# Designing an antibody Fv against a probable Fe(2+)-trafficking protein

Target, a bacterial probable Fe(2+)-trafficking protein: MARMIQCIKLKKEAEGLDYPPYPGELGTKIWNSISKEAWQQWTDIQTRIVNENRLNLADARARKYLQQQMESFLFDDVDVEAQATCRLQPDAFFL

Starting Fv, heavy and light chains each numbered sequentially: VH: QVQLVQSGAEVKKPGASVKVSCKASGYTFTSNLMHWVRQAPGQGLEWMGRIILYSGDAKYAPRLQDRVTMTRDTSTSTVYMELSSLRSEDTAVYYCARNDNVRAHDYWGQGTTVTVSS VL: DVVMTQSPLSLPVTLGQPASISCKSSQSILDFLGLSLLHWFQQRPGQSPRRLIYKASYRDSGVPDRFSGSGSGTDFTLKISRVEAEDVGVYYCMQEDLLSLTFGQGTRLEIK

The predicted pose of the binder on its target:
């Protein structure tokens, strides 16, 4: 039987992740409150962001930018899909 | 259930082209990307490239980029890999593959054997 | 360009004994929260590859718990706590940057 959680992104009960996706408080928060479905939506958005902005994951500033985008999508109820129409990249290597 | 089903084995002569298909089912086709990986007899795995399914954007391994083209057809949920100017060293099993860290599973096609011989 | 180096390339193991495979990457590549984008695959004779471990230490669904992964940075290890006959095959490490992949050379595991 799959672990069911209240997904704060989808606003319904849904299947949760099998493990926290990251260590620490953020990983635990995601594991407790974000469903597999919502996490898959973020994973797809992440791929689009990395490809379209040519982010270099060896650069910590690019990783920080991605974290900010994830948190906005999952927790701030921001429509990150609209990012494609608003591809204004902050200076990600300066954040 | 997620499945990747590839087209059948091919026998080709040097200088020809081959186009291998990979049909996906059981998930949203445009949600991520697809990799192509080949394996020559007795050899290890060689990444050939990937295609991003929502846009059709492709990136190829530098060693192959002059000869490989990857495309997709969203209406049939199918990805294609075409390799031109075939040589005997292109004899291999060709796989399409993707991962899914959310469901903790990866998916590979069954492989397509391409034999290039005179 | 990332270079992946596995050792040993050939690994004969007595049935029931542990096995250990090393993978070294020329570059550390992390996801956005600091987990290594390093994965382990098994290819049994005549089969497609199958992922065992993702992000260095997370076991894929249905993979027996005798398989474990560890390491960080550029140095990674796959361990099999008790080798069984079904474990015969070739093991690959692979590193990605979310868009492209690099495989190690493979380690052929055999029962001696």
């Amino acid at each position: 039987m799959a672990r069911m959680i209240q997904c704060i992104k989808l606003k319904k009960e849904a299947e949760g992740l099998d493990y926290p996706p990251y260590p620490g408080e953020l990983g635990t928060k995601i594991w407790n409150s974000i469903s597999k479905e919502a996490w898959q939506q973020w994973t797809d958005i992440q791929t689009r962001i990395v490809n379209e902005n040519r982010l270099n994951l060896a650069d910590a500033r690019a990783r920080k930018y991605l974290q900010q985008q994830m948190e906005s999508f999952l927790f701030d109820d921001v429509d990150v899909e609209a990012q494609a129409t608003c591809r204004l990249q902050p200076d990600a290597f300066f954040l | 259930q997620v499945q990747l089903v590839q087209s059948g084995a091919e026998v080709k002569k040097p200088g020809a082209s081959v186009k291998v298909s990979c049909k996906a089912s059981g998930y949203t086709f445009t949600s991520n990307l697809m990799h192509w990986v080949r394996q020559a007899p007795g050899q290890g795995l060689e990444w050939m490239g990937r295609i991003i399914l929502y846009s059709g954007d492709a990136k190829y391994a530098p060693r192959l980029q002059d000869r490989v083209t990857m495309t997709r057809d969203t209406s049939t949920s199918t990805v294609y890999m075409e390799l031109s100017s075939l040589r005997s060293e292109d004899t291999a099993v060709y796989y399409c593959a993707r991962n899914d860290n959310v469901r903790a599973h990866d998916y590979w096609g069954q492989g397509t054997t391409v034999t290039v011989s005179s | 360009d990332v270079v992946m180096t596995q050792s040993p390339l050939s690994l004969p193991v007595t049935l029931g004994q542990p096995a250990s495979i090393s993978c070294k990457s020329s570059q550390s590549i992390l996801d956005f929260l600091g987990l290594s984008l390093l994965h382990w695959f098994q290819q049994r004779p005549g089969q497609s590859p199958r992922r065992l471990i993702y992000k260095a230490s997370y076991r894929d669904s249905g993979v027996p718990d005798r398989f474990s992964g560890s390491g960080s940075g550029t140095d990674f290890t796959l361990k099999i706590s008790r080798v069984e006959a079904e474990d015969v095959g070739v093991y690959y490490c692979m590193q990605e940057d979310l868009l492209s992949l690099t495989f190690g050379q493979g380690t052929r595991l055999e029962i001696k």

Every structure here, and every gain or loss in binding, is computed rather than measured.

## Variant 1

Heavy Asn101Pro replaces a CDR-H3 residue without steady contacts, and light Leu33Met a CDR-L1 residue touching target Tyr22, Leu26 and Gln67. Applied to the starting design, the pair is predicted to favor binding, and becomes the incumbent.

The proline meets target Thr43 and makes a backbone hydrogen bond to Trp39, while the methionine keeps Tyr22 and Leu26. Heavy Asn32 gains hydrogen bonds to target Asp44 and Thr47. Proline may stiffen its loop usefully, though neither change is isolated.

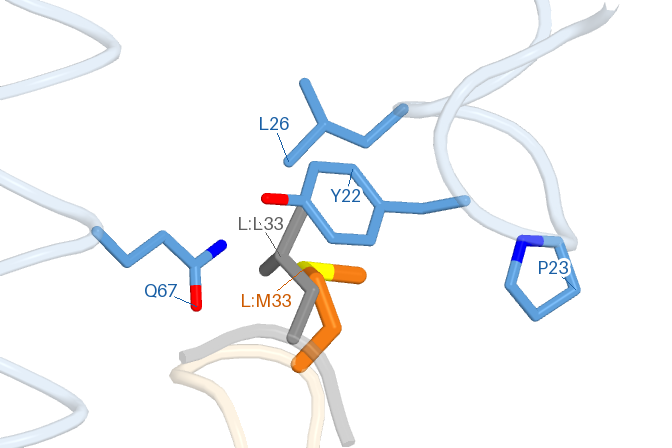
Light Leu33Met (old side chain gray, new orange) with target Tyr22, Pro23, Leu26 and Gln67 (blue). Each close-up shows one of several predicted models, with close polar atoms joined by dashes; the discussion ignores those that don't recur across predictions.

## Variant 2

Light Phe32Leu shrinks a CDR-L1 residue lying against target Tyr22, Arg63, Leu66, Gln67 and Met70. Light Leu37Pro alters one grazing target Leu57, and light Leu99Ile a CDR-L3 contact with Val50 and Asn51. Predicted binding is far weaker than the incumbent's.

No reliable pose emerges. Proline may distort the end of CDR-L1.

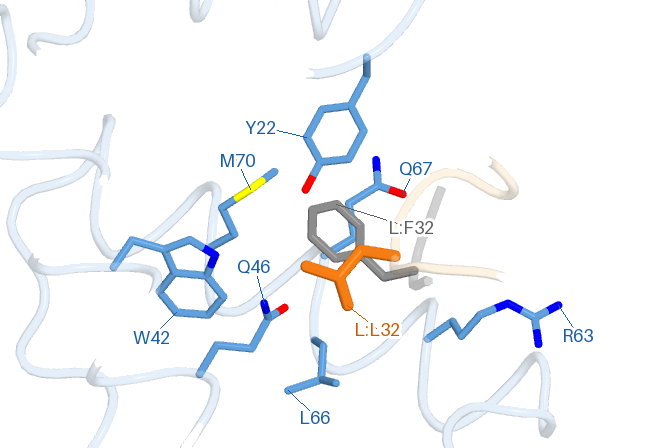
Light Phe32Leu with target Tyr22, Arg63, Leu66 and Met70.

## Variant 3

Light Phe32Leu returns at the same patch, alongside light Glu96Gln, whose CDR-L3 glutamate has no steady target partner. The pair pushes predicted binding sharply downward.

The complex cannot be modelled confidently, so contacts cannot separate the changes.

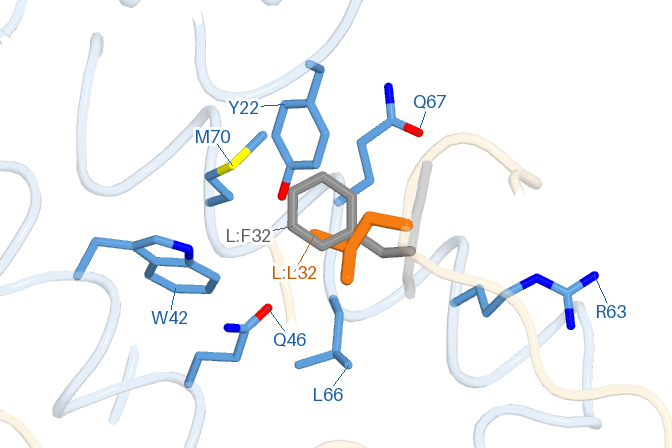
Light Phe32Leu beside target Tyr22, Trp42, Leu66 and Gln67.

## Variant 4

Heavy Pro101Asp replaces the partner of target Trp39 and Thr43, and light Met33Phe that of Tyr22 and Leu26. Applied to the incumbent, they are predicted to disfavor binding.

The phenylalanine adds target Pro23, but the aspartate holds nothing steadily. Losing the proline's contacts plausibly outweighs the extra packing.

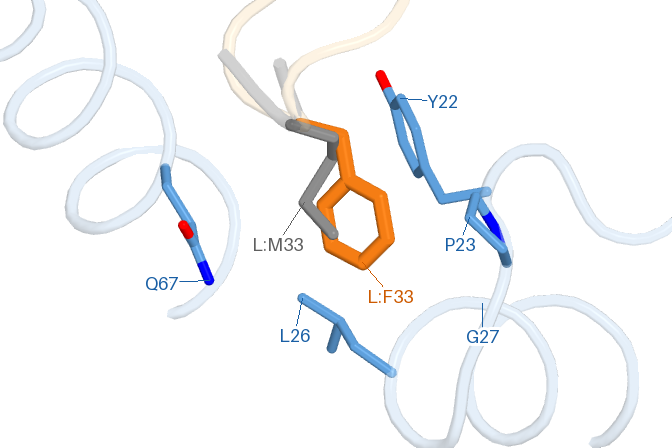
Light Met33Phe with target Tyr22, Pro23 and Leu26.

## Variant 5

Light Met33Phe now accompanies heavy Arg103Ser, which replaces a CDR-H3 arginine near the likewise positive target Lys36. Modelled binding is weaker than the incumbent's.

The serine has no steady partner. The phenylalanine again reaches target Pro23, while light Phe32 loses target Leu66. Adjacent aromatic rings may crowd each other.

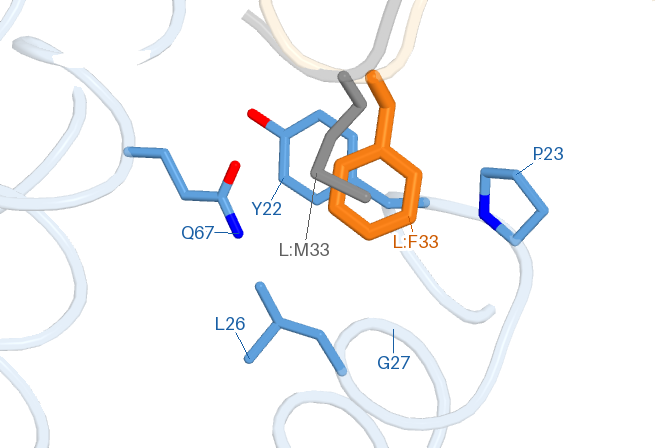
Light Met33Phe beside target Tyr22, Leu26 and Gln67.

## Variant 6

Heavy Asp57Leu replaces a CDR-H2 residue hydrogen-bonded to target Asn51, and light Leu99Val shortens one touching Val50 and Asn51. Together they push predicted binding steeply downward.

There is no dependable pose. Leucine's side chain cannot hydrogen-bond and valine has less reach, so both may loosen the same patch.

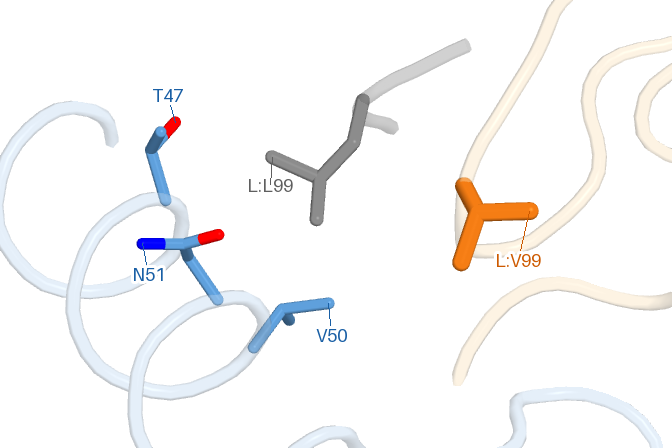
Light Leu99Val, overlaid on the earlier pose, with target Thr47, Val50 and Asn51.

## Variant 7

Heavy Val102Trp enlarges a CDR-H3 residue against target Lys36 and Gln40. Light Ser61Phe alters a CDR-L2 position without steady contacts. The changes are predicted to disfavor binding strongly.

The Fv's placement is uncertain. Tryptophan may be too bulky for the valine's space.

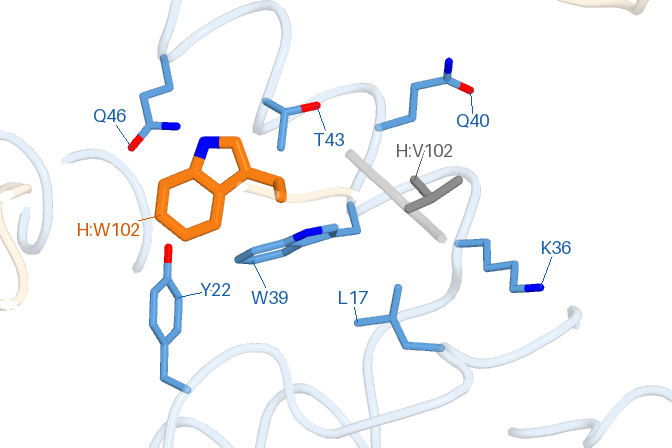
Heavy Val102Trp, overlaid on the earlier pose, with target Lys36, Trp39 and Gln40.

## Variant 8

Heavy Arg103Ser, near target Lys36, joins light Phe32Leu, at the patch around target Leu66, and light Ser100Thr, in CDR-L3 without steady contacts. Predicted binding is stronger than the incumbent's, and all three carry forward.

The leucine keeps target Tyr22, Leu66, Gln67 and Met70, trading Arg63 for Trp42. The serine grazes target Asp18, and the threonine stays unengaged. Relief of charge repulsion may help, although it did not suffice in variant 5. Since light Leu32 is acceptable here, suspicion in variants 2 and 3 shifts toward its companions.

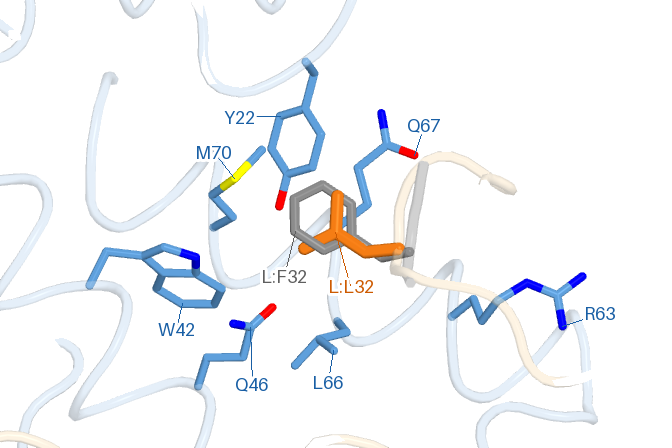
Light Phe32Leu with target Tyr22, Trp42, Leu66 and Met70.

## Variant 9

Light Glu96Gln, without a steady partner, pairs with light Leu99Ile, against target Val50 and Asn51. Basically, they push predicted binding far downward.

Both positions keep their contact patterns, and light Gln27 gains target Ala58, so contacts do not explain the drop. Variant 3 shares the glutamine, suggesting that the glutamate matters indirectly.

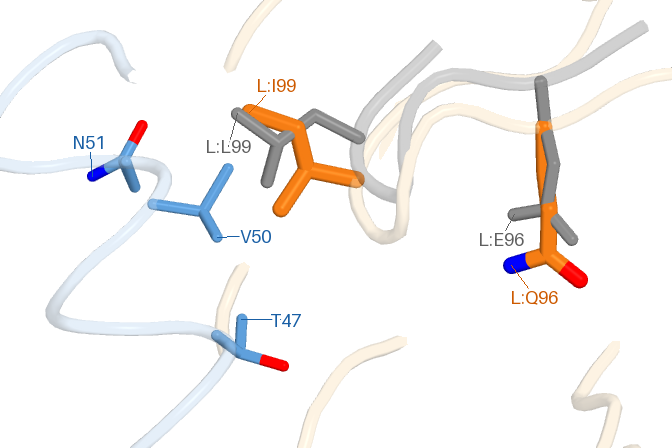
Light Leu99Ile and Glu96Gln with target Thr47, Val50 and Asn51.

## Variant 10

Light Leu35Gly removes a CDR-L1 side chain resting on target Pro23, again with light Glu96Gln. Applied to the incumbent, they are expected to disfavor binding greatly.

Neither new residue engages steadily. Other light residues gain target Tyr19, Pro21 and Tyr22, but heavy Ser31 and Arg50 lose hydrogen bonds to target Asp44 and Asn51. Glycine may slacken the loop, and the glutamine remains suspect.

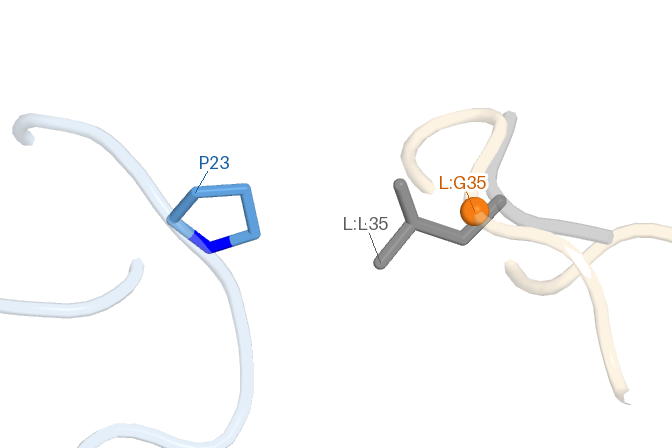
Light Leu35Gly with target Pro23.

## Variant 11

Heavy Ala104Leu enlarges a CDR-H3 residue touching target Tyr19, and light Leu99Ile revisits target Val50 and Asn51. Computed binding is stronger than the incumbent's, and both changes are kept.

The leucine has no steady contact and the isoleucine keeps the same partners, leaving the gain unexplained. Tolerance of the isoleucine further implicates light Glu96Gln in variant 9.

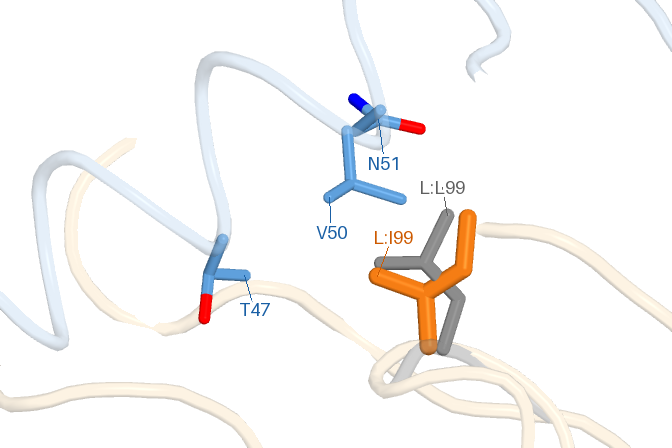
Light Leu99Ile with target Thr47, Val50 and Asn51.

## Variant 12

Heavy Val102Asn, against target Lys36 and Gln40, and light Leu32Ser, against Tyr22, Leu66, Gln67 and Met70, introduce polar groups. Light Tyr58Phe alters a CDR-L2 residue grazing target Pro23. These push predicted binding sharply downward.

The pose shifts. The asparagine moves to target Trp39 and Thr43, the serine loses Tyr22 and Met70, and the phenylalanine disengages. Heavy Asn32 loses its hydrogen bonds. The original nonpolar side chains probably help seat the Fv.

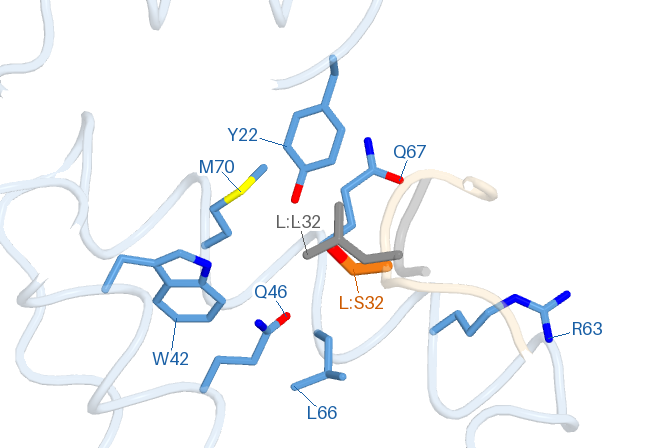
Light Leu32Ser with target Tyr22, Leu66, Gln67 and Met70.

## Variant 13

Heavy Arg50Gln replaces a CDR-H2 residue hydrogen-bonded to target Asn51, and heavy Pro101Gln the partner of Trp39 and Thr43. Light Tyr58Phe recurs near target Pro23. The set is predicted to disfavor binding heavily.

Heavy Gln50 and light Phe58 lack steady contacts, and heavy Gln101 only brushes target Pro21. Heavy Lys59 takes up target Asn51, apparently too little to compensate.

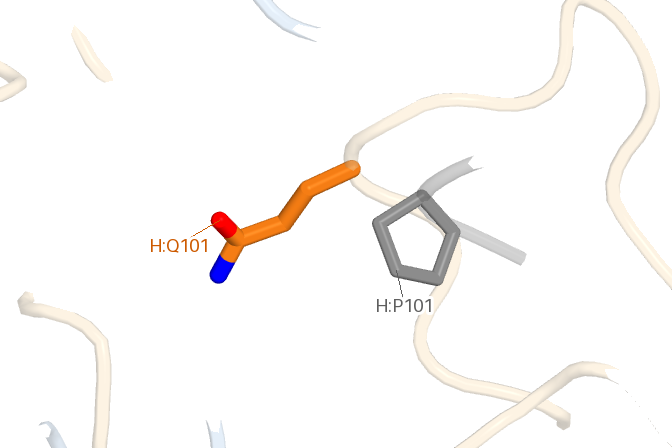
Heavy Pro101Gln, with the old binder overlaid on the new pose and no target residue near enough to draw.

## Variant 14

Heavy Pro101His changes the same proline, and light Leu30Val shortens a CDR-L1 residue touching target Arg63. Predicted binding is much weaker than the incumbent's.

The valine retains its partner, but the histidine has none, and heavy Ser31 loses packing against target Gln40. Every replacement tried for this proline forfeits the bond to target Trp39, suggesting that its backbone constraint matters.

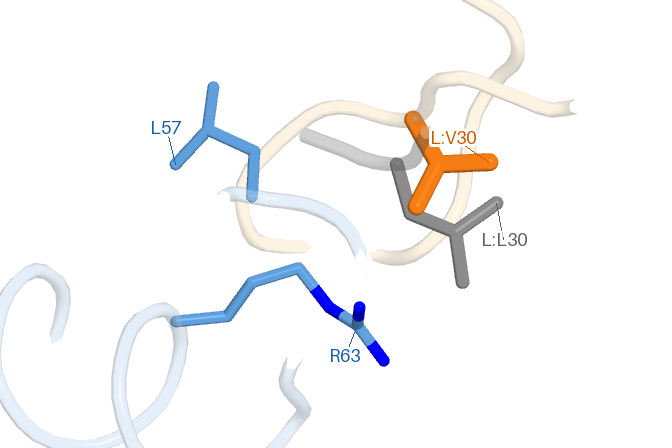
Light Leu30Val with target Leu57 and Arg63.

## Variant 15

Light Asp31Phe alters a CDR-L1 residue skimming target Tyr22 and Arg63. In CDR-L3, light Asp97Pro alters one skimming target Val50 and Leu57, and light Leu98Gly one resting against Gln46 and Leu57. They push predicted binding far downward.

No trustworthy pose results. Adjacent proline and glycine may reshape CDR-L3 while removing nonpolar surface.

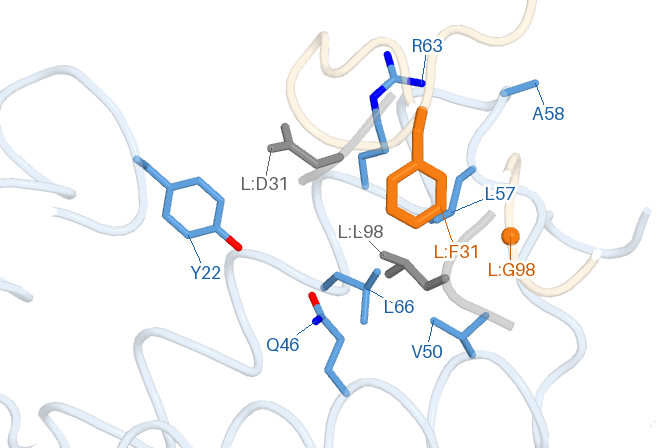
Light Leu98Gly and Asp31Phe, overlaid on the earlier pose, with target Tyr22, Gln46, Leu57 and Arg63.

## Variant 16

Heavy Ser31Thr modifies a CDR-H1 residue hydrogen-bonded to target Gln40. Light Leu32Asn changes the contact around target Leu66, and light Tyr58Phe the faint one with Pro23. Together they are predicted to disfavor binding severely.

The pose is unresolved. Asparagine, like serine, probably suits the largely nonpolar patch poorly, though light Tyr58Phe accompanies both.

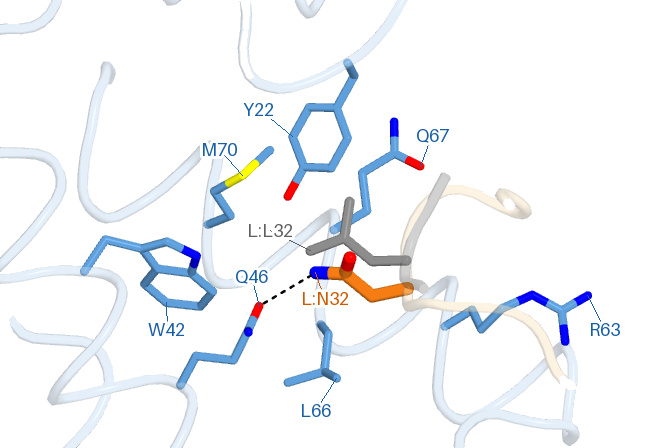
Light Leu32Asn with target Tyr22, Leu66 and Met70.

## Variant 17

Heavy Ser31Arg enlarges the partner of target Gln40, and heavy Ile52Trp a CDR-H2 residue against Thr47 and Asn51. Modelled binding is far weaker than the incumbent's.

The arginine merely grazes target Asp44, and the tryptophan lies against Asp44 and Arg48. Heavy Asn32 loses its hydrogen bonds, perhaps displaced by the added bulk.

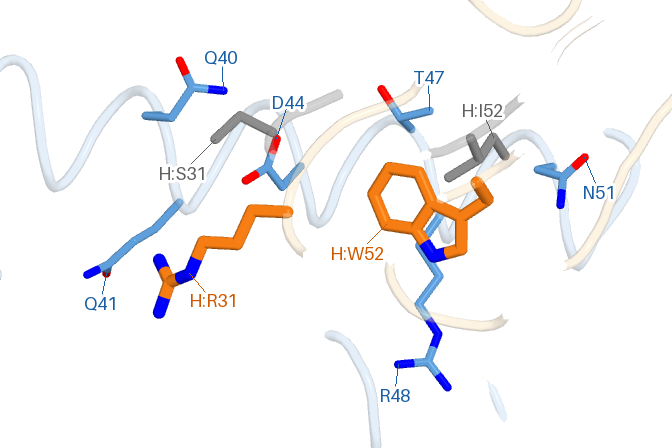
Heavy Ile52Trp and Ser31Arg with target Gln40, Asp44, Thr47 and Arg48.

## Variant 18

Heavy Ser31Lys puts a charge on the partner of target Gln40, and light Leu98Glu on that of Gln46 and Leu57. The pair pushes predicted binding steeply downward.

No convincing pose forms. Lysine may crowd a site suited to serine, and glutamate is an unlikely match for target Leu57.

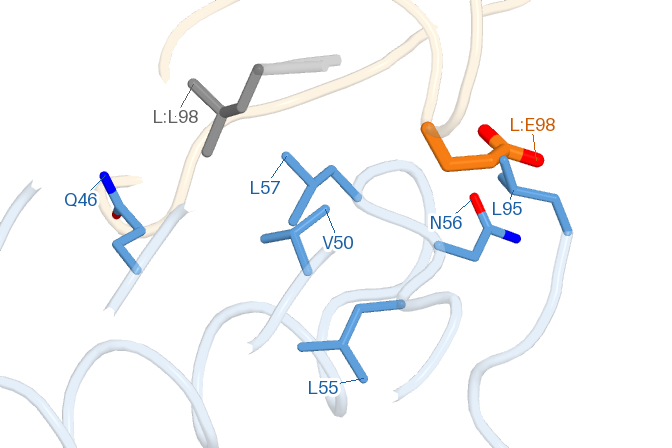
Light Leu98Glu, overlaid on the earlier pose, with target Gln46, Val50 and Leu57.

## What the target wants

The best design is variant 11, predicted to bind far better than the start. It carries heavy Asn101Pro, Arg103Ser and Ala104Leu, with light Phe32Leu, Leu33Met, Leu99Ile and Ser100Thr.

Final sequence: VH: QVQLVQSGAEVKKPGASVKVSCKASGYTFTSNLMHWVRQAPGQGLEWMGRIILYSGDAKYAPRLQDRVTMTRDTSTSTVYMELSSLRSEDTAVYYCARNDPVSLHDYWGQGTTVTVSS VL: DVVMTQSPLSLPVTLGQPASISCKSSQSILDLMGLSLLHWFQQRPGQSPRRLIYKASYRDSGVPDRFSGSGSGTDFTLKISRVEAEDVGVYYCMQEDLITLTFGQGTRLEIK

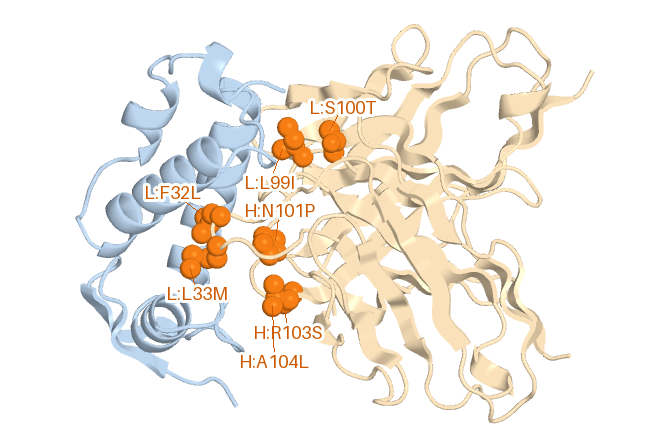
The final complex, with the target pale blue, the binder pale orange and changed side chains as orange spheres.

On the light chain, the predictions favor medium-sized nonpolar side chains. Light Leu32, Met33 and Leu35 cover target Tyr22, Pro23, Leu26, Leu66 and Met70, while light Leu98 and Ile99 cover target Leu57 and Val50.

On the heavy chain, they favor a rigid Pro101 and a compact Val102 against the target helix around Trp39. Heavy Ser31, Asn32 and Arg50 supply hydrogen bonds to target Gln40, Asp44, Thr47 and Asn51, with nonpolar heavy Ile52 alongside.

They discourage extra bulk at heavy 31, 52 and 102, phenylalanine at light 33, polar residues at light 32 and 98, glycine at light 35 and 98, and replacing heavy Pro101. They also favor keeping light Glu96, despite its lack of steady contact. Because every variant combines changes, each single-position preference remains an inference.